# Reviewing a minibinder against a Bacteroidota glyoxalase family protein

The starting design is an 84-residue helical minibinder that rests its first two helices against a glyoxalase/bleomycin resistance/extradiol dioxygenase family protein from Bacteroidota. All structures and binding outcomes here are computed predictions, and none comes from an experiment.

Target sequence: MRLNLLVIRTSYPEILKEQYEKLGLEFDYHRHGNGPFHYASEQNGFVFEIYPLTKSMEKADNSLRLGFDIQELKTKIRSLENSNWKILSEPKETEWGLTALIQDLDGRKIELKNK

Starting design: SSKEGISLAKSIVKNLAKAVKEGDEDRLDQAERSLSHLIRHQADKKVLEELLDFLKEQKKKQDDKGKKLFEKYIKKAEKAIAKQ

Here is the predicted structure of the unmutated complex.
């Protein structure tokens, strides 16, 4: 068994999609039947999707934490400095290698590991 | 912080202007929903004031139809600022 789908919801789908594009994800914009238009990224059988909030939601849930492997982490972090990403921890060496911590516009914390 | 909110506001206004220019009705609806959500829920007056400035700047670049759309959101932002 493996995780094959992650869906997050936001009040700002296009801007959130642009944030994750800067990490290297590529998105398609589509809908399923009469459902809402949303952004979907698929790589190696894993689907990452960004949906608008449902009518009953007042705000996005930001308790989720994600991790990504990033080539050239220091260069990547510099490219994010003038974007909607908040840099919580600059790249530093850990027992798991060079890592950084960033935060998306909804407040989700994202761990980046240099590969 | 005000920096993050201002960056978000600028991004929303840029995307609204692009959707209007391209005639993309689905992205226009999305951008209008995002902008309305920001105006309704933003507690930071500085962010709302910067949003108002971004909207006014974009209005100047618009044709008559776009000017009406941006004026709607200018009025909503002004009302939100007055309630602070």
């Amino acid at each position: 068994m493996r995780l094959n789908l992650l869906v997050i919801r936001t009040s700002y789908p296009e801007i959130l999609k642009e944030q994750y594009e800067k990490l290297g994800l590529e998105f398609d914009y589509h809908r399923h039947g009469n459902g809402p238009f949303h952004y979907a990224s698929e790589q190696n059988g894993f689907v990452f999707e960004i949906y608008p909030l449902t009518k009953s939601m007042e705000k996005a849930d930001n308790s989720l934490r994600l991790g990504f492997d990033i080539q050239e982490l220091k260069t990547k972090i510099r490219s994010l400095e003038n974007s909607n990403w908040k840099i919580l921890s600059e790249p530093k060496e850990t027992e798991w290698g060079l890592t950084a911590l960033i935060q998306d516009l909804d407040g989700r914390k994202i761990e980046l590991k240099n590969k | 912080s005000s920096k993050e909110g201002i960056s978000l506001a600028k991004s929303i206004v840029k995307n609204l202007a692009k959707a209007v220019k391209e005639g993309d009705e689905d992205r226009l609806d999305q951008a209008e929903r995002s902008l309305s959500h920001l105006i309704r829920h933003q507690a930071d007056k500085k962010v709302l004031e910067e949003l108002l400035d971004f909207l006014k700047e974009q209005k100047k670049k618009q044709d008559d139809k776009g000017k009406k759309l941006f004026e709607k959101y200018i009025k909503k932002a002004e009302k939100a600022i007055a309630k602070q």

On binder helix 1, Leu8 and Ile12 cover the target's Tyr12 and Ile15, while Ser7, Ser11 and the Leu8 backbone hydrogen-bond to target Asn84. Binder Glu4 lies against target Lys86, and binder Asn15 against target Glu14. On helix 2, Ser34 and His37 engage the target's Ser11 and Tyr12. Binder Gln30 touches target Pro13 and hydrogen-bonds to the target's Tyr29 and Glu14 backbone, and binder Asp26 meets target Phe37.

Each variant is made from the best design so far, called the template, and compared with it.

## Variant 1

Asp26Pro + His37Tyr is predicted to improve binding. Binder Pro26 keeps the contact with target Phe37. Binder Tyr37 gives up histidine's hydrogen bonds to target Ser11 and Tyr12, but packs against both and bonds to the target's Glu58 backbone. Binder Arg27 also gains contact with target Tyr29. Either edit could be responsible, and both enter the template.

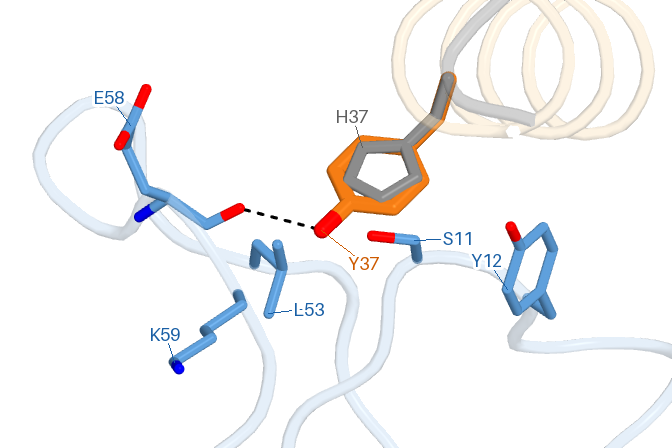
His37Tyr, with the old side chain in gray, the new one in orange, and target Ser11, Tyr12, Leu53, Glu58 and Lys59 in blue. Only one of the repeated predictions is pictured each time, with dashes for its possible hydrogen bonds; the text follows the consensus of the predictions, so the two can differ.

## Variant 2

Ser7Asn + Ser11Tyr is predicted to bind far worse. Binder Tyr11 stays on target Ile15 and hydrogen-bonds to target Glu18, but binder Asn7 finds no lasting partner. Helix 1 loses its hydrogen bonds to target Asn84, which probably outweighs the new bond.

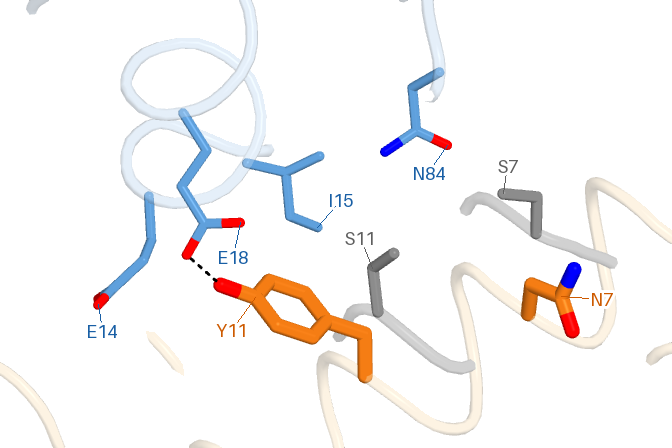
Ser7Asn + Ser11Tyr beside target Glu14, Ile15, Glu18 and Asn84.

## Variant 3

With Ser34Trp + Tyr37Asp, the modelled interaction gets much weaker. Binder Trp34 retains a bond to the target's Ser11 backbone and reaches target Ile15, but Asp37 holds none of the tyrosine's contacts. Binder Ile12, Pro26 and Gln30 also lose packing. Both the added bulk and the missing ring may contribute.

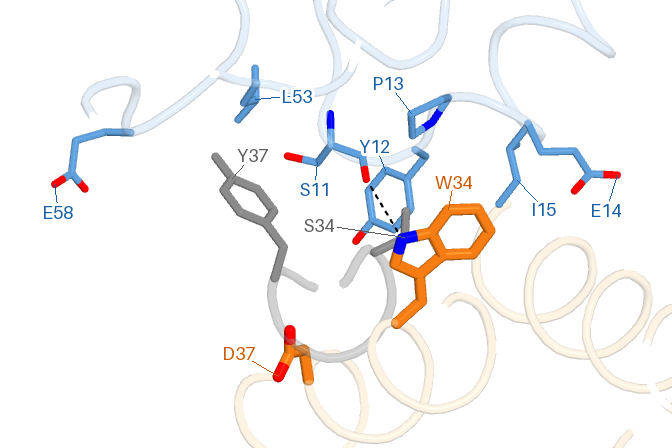
Ser34Trp + Tyr37Asp with target Ser11 through Ile15, Leu53 and Glu58.

## Variant 4

Glu4Asp + Asn15Tyr leaves predicted binding about the same. Binder Asp4 forms a salt bridge with target Lys86, and binder Tyr15 adds a hydrogen bond to target Tyr39. These gains may be offset by losing the binder's Leu8 backbone bond to target Asn84 and its Arg27 salt bridge to target Glu14. Neither edit is kept.

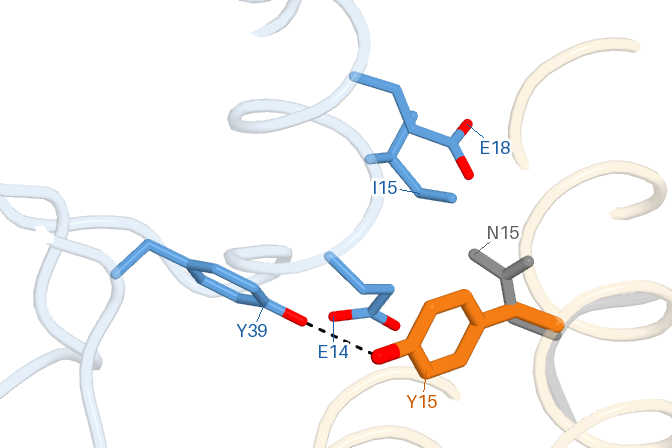
Asn15Tyr near target Glu14, Ile15, Glu18 and Tyr39.

## Variant 5

Ser11Phe + Ile12Met is predicted to impair binding. Binder Met12 touches the same residues as isoleucine, and Phe11 spreads over the target's Glu14, Ile15 and Glu18. Helix 1 again loses its bonds to target Asn84, suggesting that extra packing is a poor substitute for them.

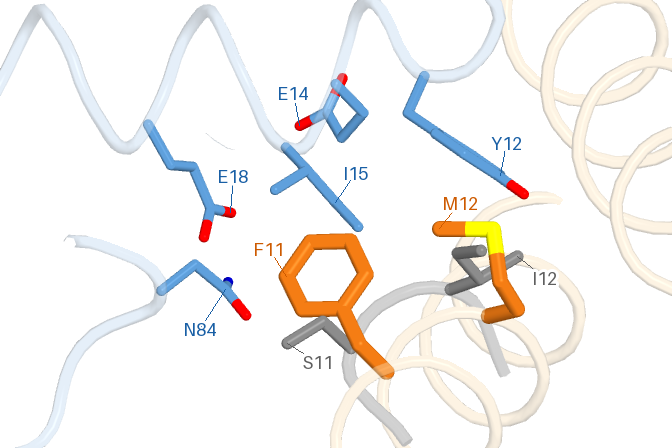
Ser11Phe + Ile12Met with target Tyr12, Glu14, Ile15, Glu18 and Asn84.

## Variant 6

Gln30Val + Ser34Ala is predicted to bind much worse. The binder cannot be placed reliably, so there are no new contacts to interpret. The edits remove polar groups from helix 2, where the template's Ser34 bonds to the target's Ser11 backbone and its Gln30 rests on target Pro13.

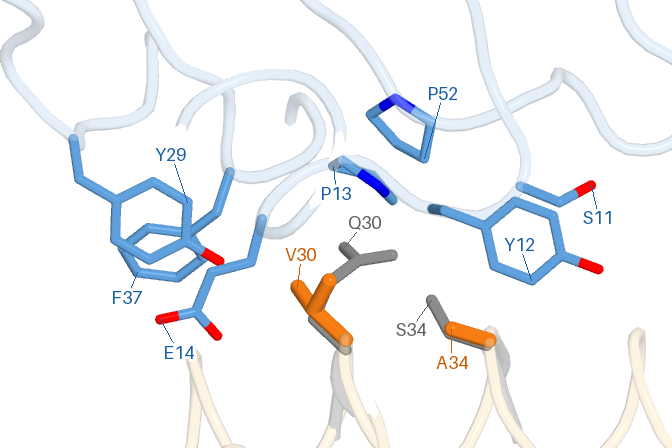
Gln30Val + Ser34Ala laid onto the template's pose, near target Ser11 through Glu14 and Tyr29.

## Variant 7

Pro26Arg + Ser34Asp makes the modelled interaction far weaker. Binder position 26 moves from target Phe37 to target Tyr29. Binder Asp34 loses serine's bond to the target backbone and brings a negative charge close to target Glu14. Repulsion is a plausible cause, though the arginine may share the blame.

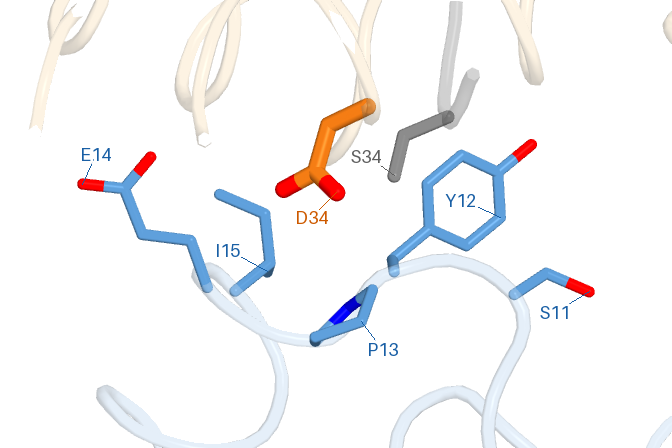
Ser34Asp beside target Ser11 through Ile15.

## Variant 8

Glu4Asp + Gln30Leu is predicted to bind worse. Binder Leu30 keeps target Pro13 and adds packing on target Tyr29, while binder Asp4 lets go of target Lys86. The binder's Ser7 and Leu8 lose their bonds to target Asn84 and its Ser11 leaves target Ile15, so the cost may lie in a loosened helix 1.

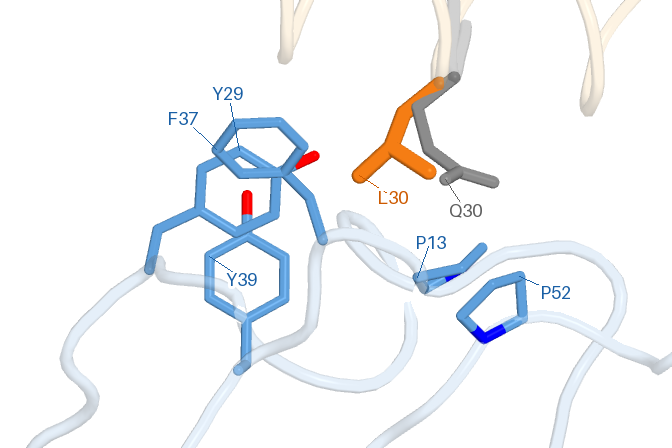
Gln30Leu among target Pro13, Tyr29, Phe37, Tyr39 and Pro52.

## Variant 9

Ser34Phe alone is predicted to impair binding severely. The hydrogen bond to the target's Ser11 backbone disappears, and the binder adopts a different pose, with the ring against target Tyr12, Ile15, Leu105 and Asp106. The original arrangement appears to need a small hydrogen-bonding residue here.

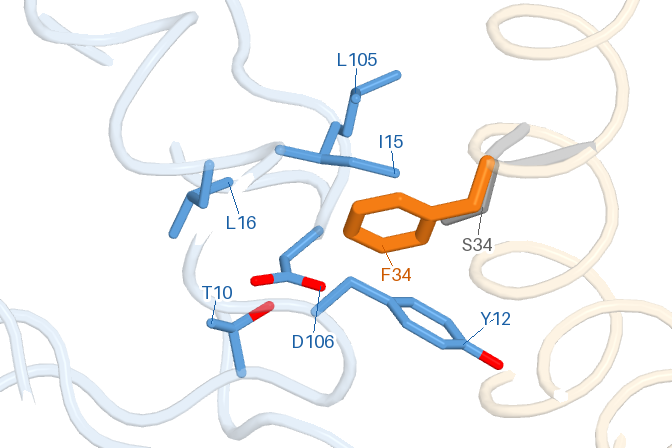
Ser34Phe, with the template laid onto the new pose, near target Tyr12, Ile15, Leu105 and Asp106.

## Variant 10

With Glu4Asp + Leu8His, predicted binding is far worse. Binder His8 still lies on target Tyr12 and Ile15, but binder Ser7 and Ser11 lose their bonds to target Asn84, which Asp4 only grazes after leaving target Lys86. A polar ring may suit this hydrophobic patch poorly, although its effect is not isolated.

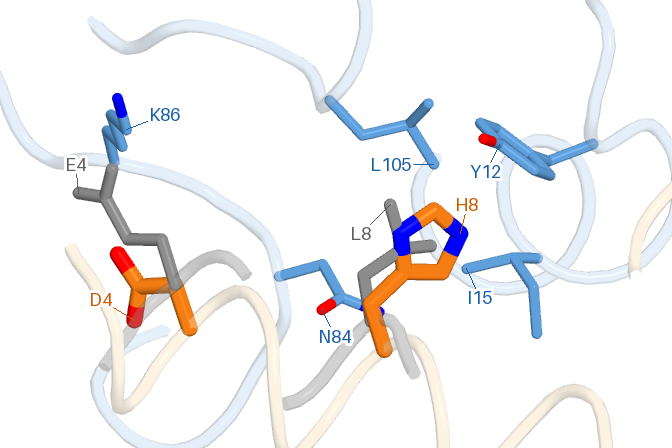
Glu4Asp + Leu8His with target Tyr12, Ile15, Asn84, Lys86 and Leu105.

## Variant 11

Ser7Lys + Asp53Lys is predicted to bind better. Binder Lys7 trades serine's bond to target Asn84 for glancing contact with the target's Glu81, Ser83 and Asn84. Binder position 53, on helix 3, has no stable target contact before or after. The binder becomes more positive, but the contacts do not explain the gain. Both edits join the template.

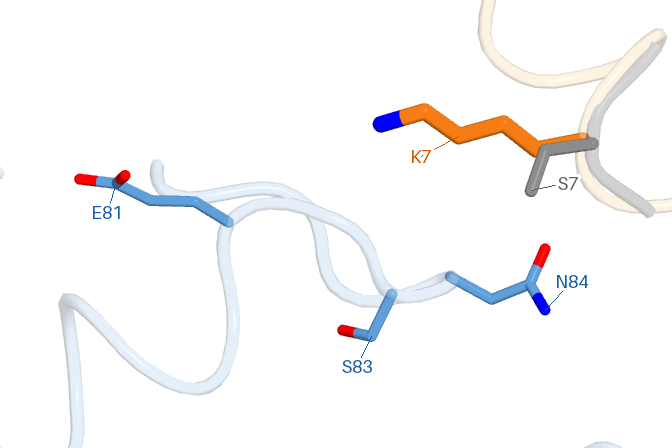
Ser7Lys near target Glu81, Ser83 and Asn84.

## Variant 12

Lys7Glu + Tyr37His weakens the modelled interaction. Binder Glu7 settles against target Asn84. Binder His37 recovers its original bonds to target Ser11 and Tyr12 but lacks tyrosine's bond to the target's Glu58 backbone. The charge reversal, the shorter reach or both could matter.

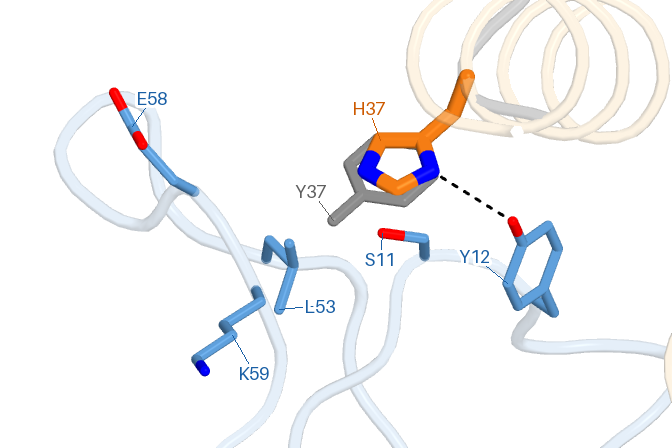
Tyr37His with target Ser11, Tyr12, Leu53, Glu58 and Lys59.

## Variant 13

Glu4Lys + Arg27Tyr is predicted to impair binding greatly, and no dependable pose emerges. In the template, binder Glu4 pairs with target Lys86 and binder Arg27 with target Glu14. The edits remove the charge complementarity behind both salt bridges, a likely reason for the decline.

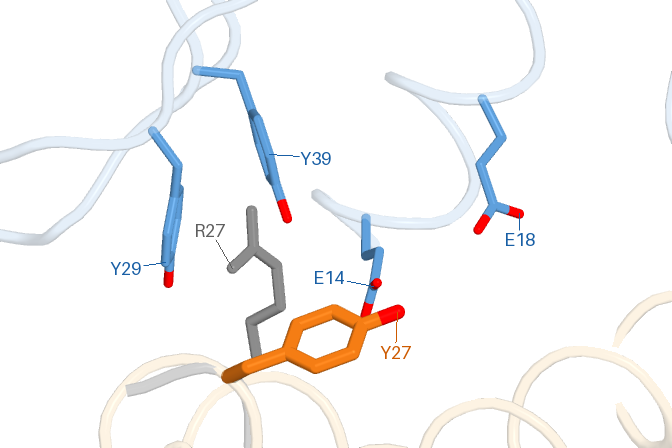
Arg27Tyr laid onto the template's pose, near target Glu14, Glu18, Tyr29 and Tyr39.

## Variant 14

Glu4Asp alone leaves the modelled interaction essentially unchanged. The shorter acid loses the salt bridge and only brushes target Lys86 and Asn84. That bridge therefore seems dispensable, which points toward the partner edits in variants 8 and 10, although those use an earlier template. Glu4 stays.

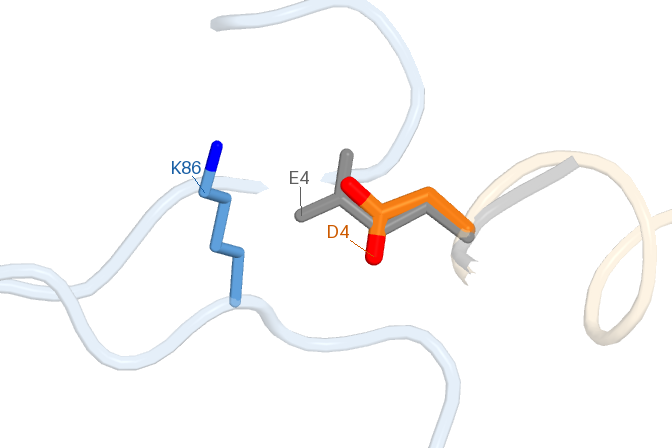
Glu4Asp beside target Lys86.

## Variant 15

Ser11Lys is predicted to bind worse. Binder Lys11 keeps target Ile15 and gains a salt bridge to target Glu18, but loses serine's bond to target Asn84. Binder Glu4, Leu8 and Asn15 lose polar contacts too. As with tyrosine and phenylalanine, reaching target Glu18 seems not to repay abandoning Asn84.

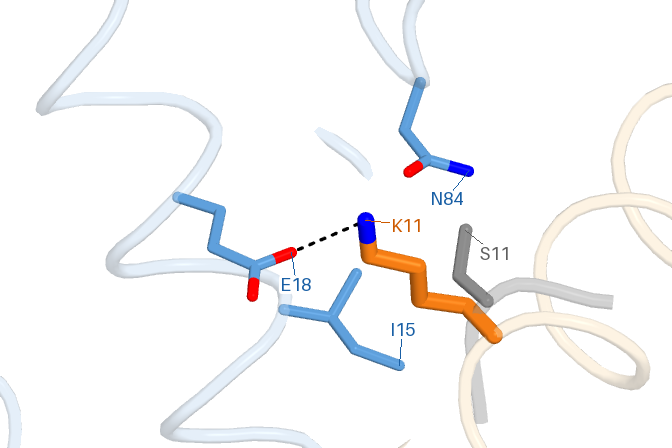
Ser11Lys with target Ile15, Glu18 and Asn84.

## Variant 16

With Ile12Trp + Asn15Asp, the modelled interaction gets far weaker. The binder's placement is uncertain, so explanations are tentative. Tryptophan may crowd target Tyr12 and Ile15, where isoleucine fits. Aspartate would put an acid beside target Glu14 and Glu18, where neutral asparagine touches the first and hydrogen-bonds to the second.

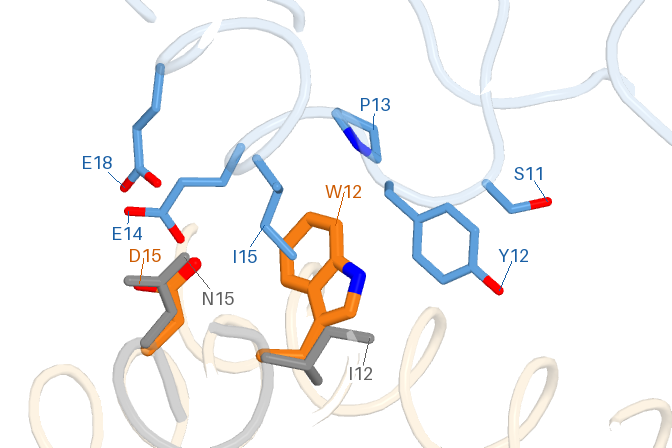
Ile12Trp + Asn15Asp laid onto the template's pose, near target Ser11 through Ile15 and Glu18.

## Variant 17

Leu8Val is predicted to bind about as well as the template. Binder Val8 loses target Ile15 but keeps target Tyr12 and the backbone bond to target Asn84. Binder Asn15 loses its bond to target Glu18. A smaller aliphatic residue seems tolerated, but the template retains leucine.

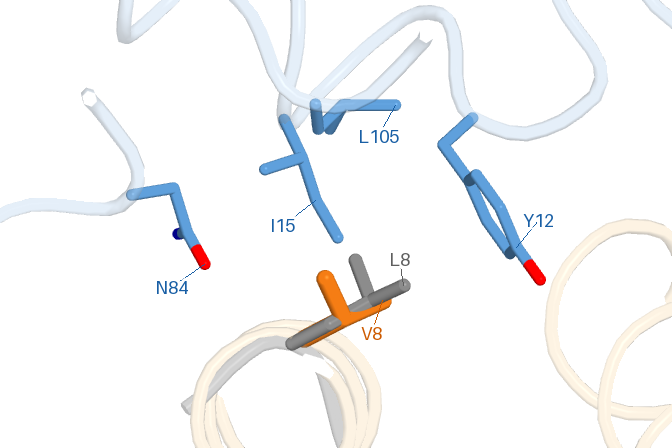
Leu8Val among target Tyr12, Ile15, Asn84 and Leu105.

## Variant 18

Gln30Glu makes the modelled interaction stronger. In the template, binder Gln30 only rests on target Pro13. Glu30 keeps that contact and hydrogen-bonds to the target's Tyr29, Tyr39 and Glu14 backbone. A carboxylate can accept bonds from both hydroxyls and a backbone amide, which apparently outweighs the nearby negative charge of target Glu14. The edit is carried forward.

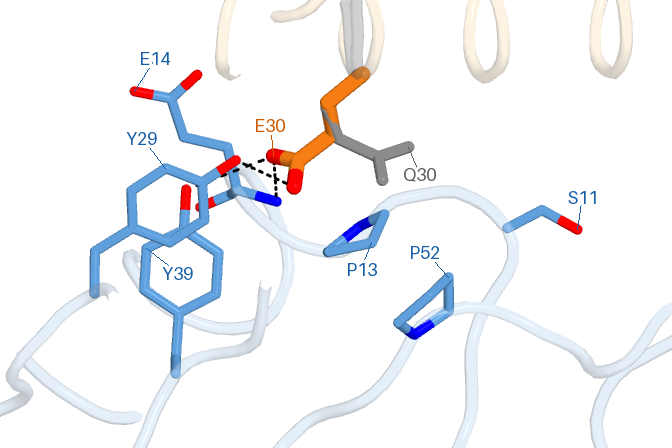
Gln30Glu with target Pro13, Glu14, Tyr29 and Tyr39.

## Variant 19

Arg27Phe is predicted to bind much worse. Binder Phe27 keeps the packing on target Tyr29 and adds target Tyr39, but cannot form arginine's salt bridge with target Glu14. The positive charge may also help binder Glu30 sit close to that same acid.

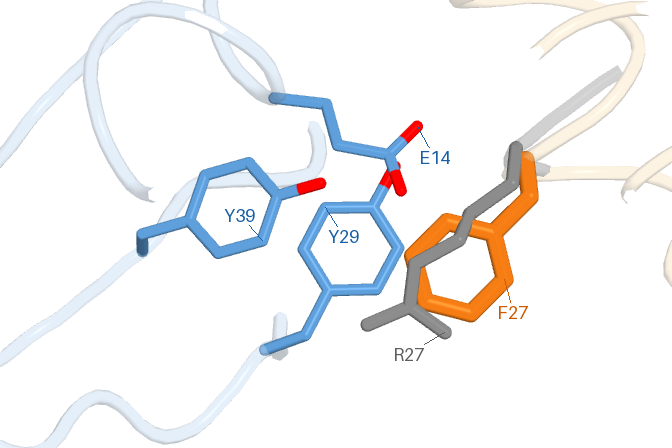
Arg27Phe beside target Glu14, Tyr29 and Tyr39.

## The resulting design

The best design overall is variant 18, which carries Ser7Lys + Asp26Pro + Gln30Glu + His37Tyr + Asp53Lys. It is predicted to bind far better than the starting design, and its interface is modelled with confidence.

Final sequence: SSKEGIKLAKSIVKNLAKAVKEGDEPRLDEAERSLSYLIRHQADKKVLEELLKFLKEQKKKQDDKGKKLFEKYIKKAEKAIAKQ

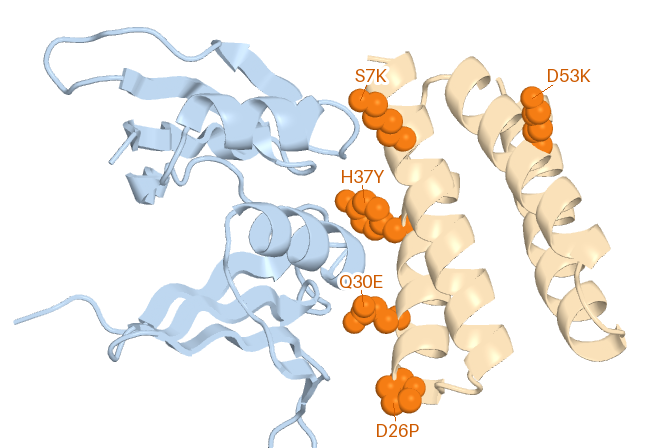
The whole final complex, with the target in pale blue, the binder in pale orange and side chains that differ from the start as orange spheres.

## What this target wants from a binder

On binder helix 1, the predictions favor aliphatic side chains at positions 8 and 12 over target Tyr12 and Ile15, and serine at 11 to bond with target Asn84. A neutral residue at binder position 15 appears to suit the target's acidic Glu14 and Glu18. Binder position 4 accepts either acid.

On helix 2, they favor arginine at 27 to pair with target Glu14, glutamate at 30 to accept bonds from target Tyr29 and Tyr39, and serine at 34 against the target's Ser11 backbone. Single edits support each of these. Binder Tyr37, reaching the target's Glu58 backbone, gains its support alongside Pro26, and Lys7 alongside Lys53, so their separate contributions remain open.

The predictions argue against large residues at binder positions 11 and 34, and against trading the charge at 27 for aromatic packing. Less directly, they disfavor histidine at 8, tryptophan at 12 and acids at 15, 34 or 37. Added packing generally fares poorly in these models when it costs the binder its polar links to target Ser11, Glu14 or Asn84.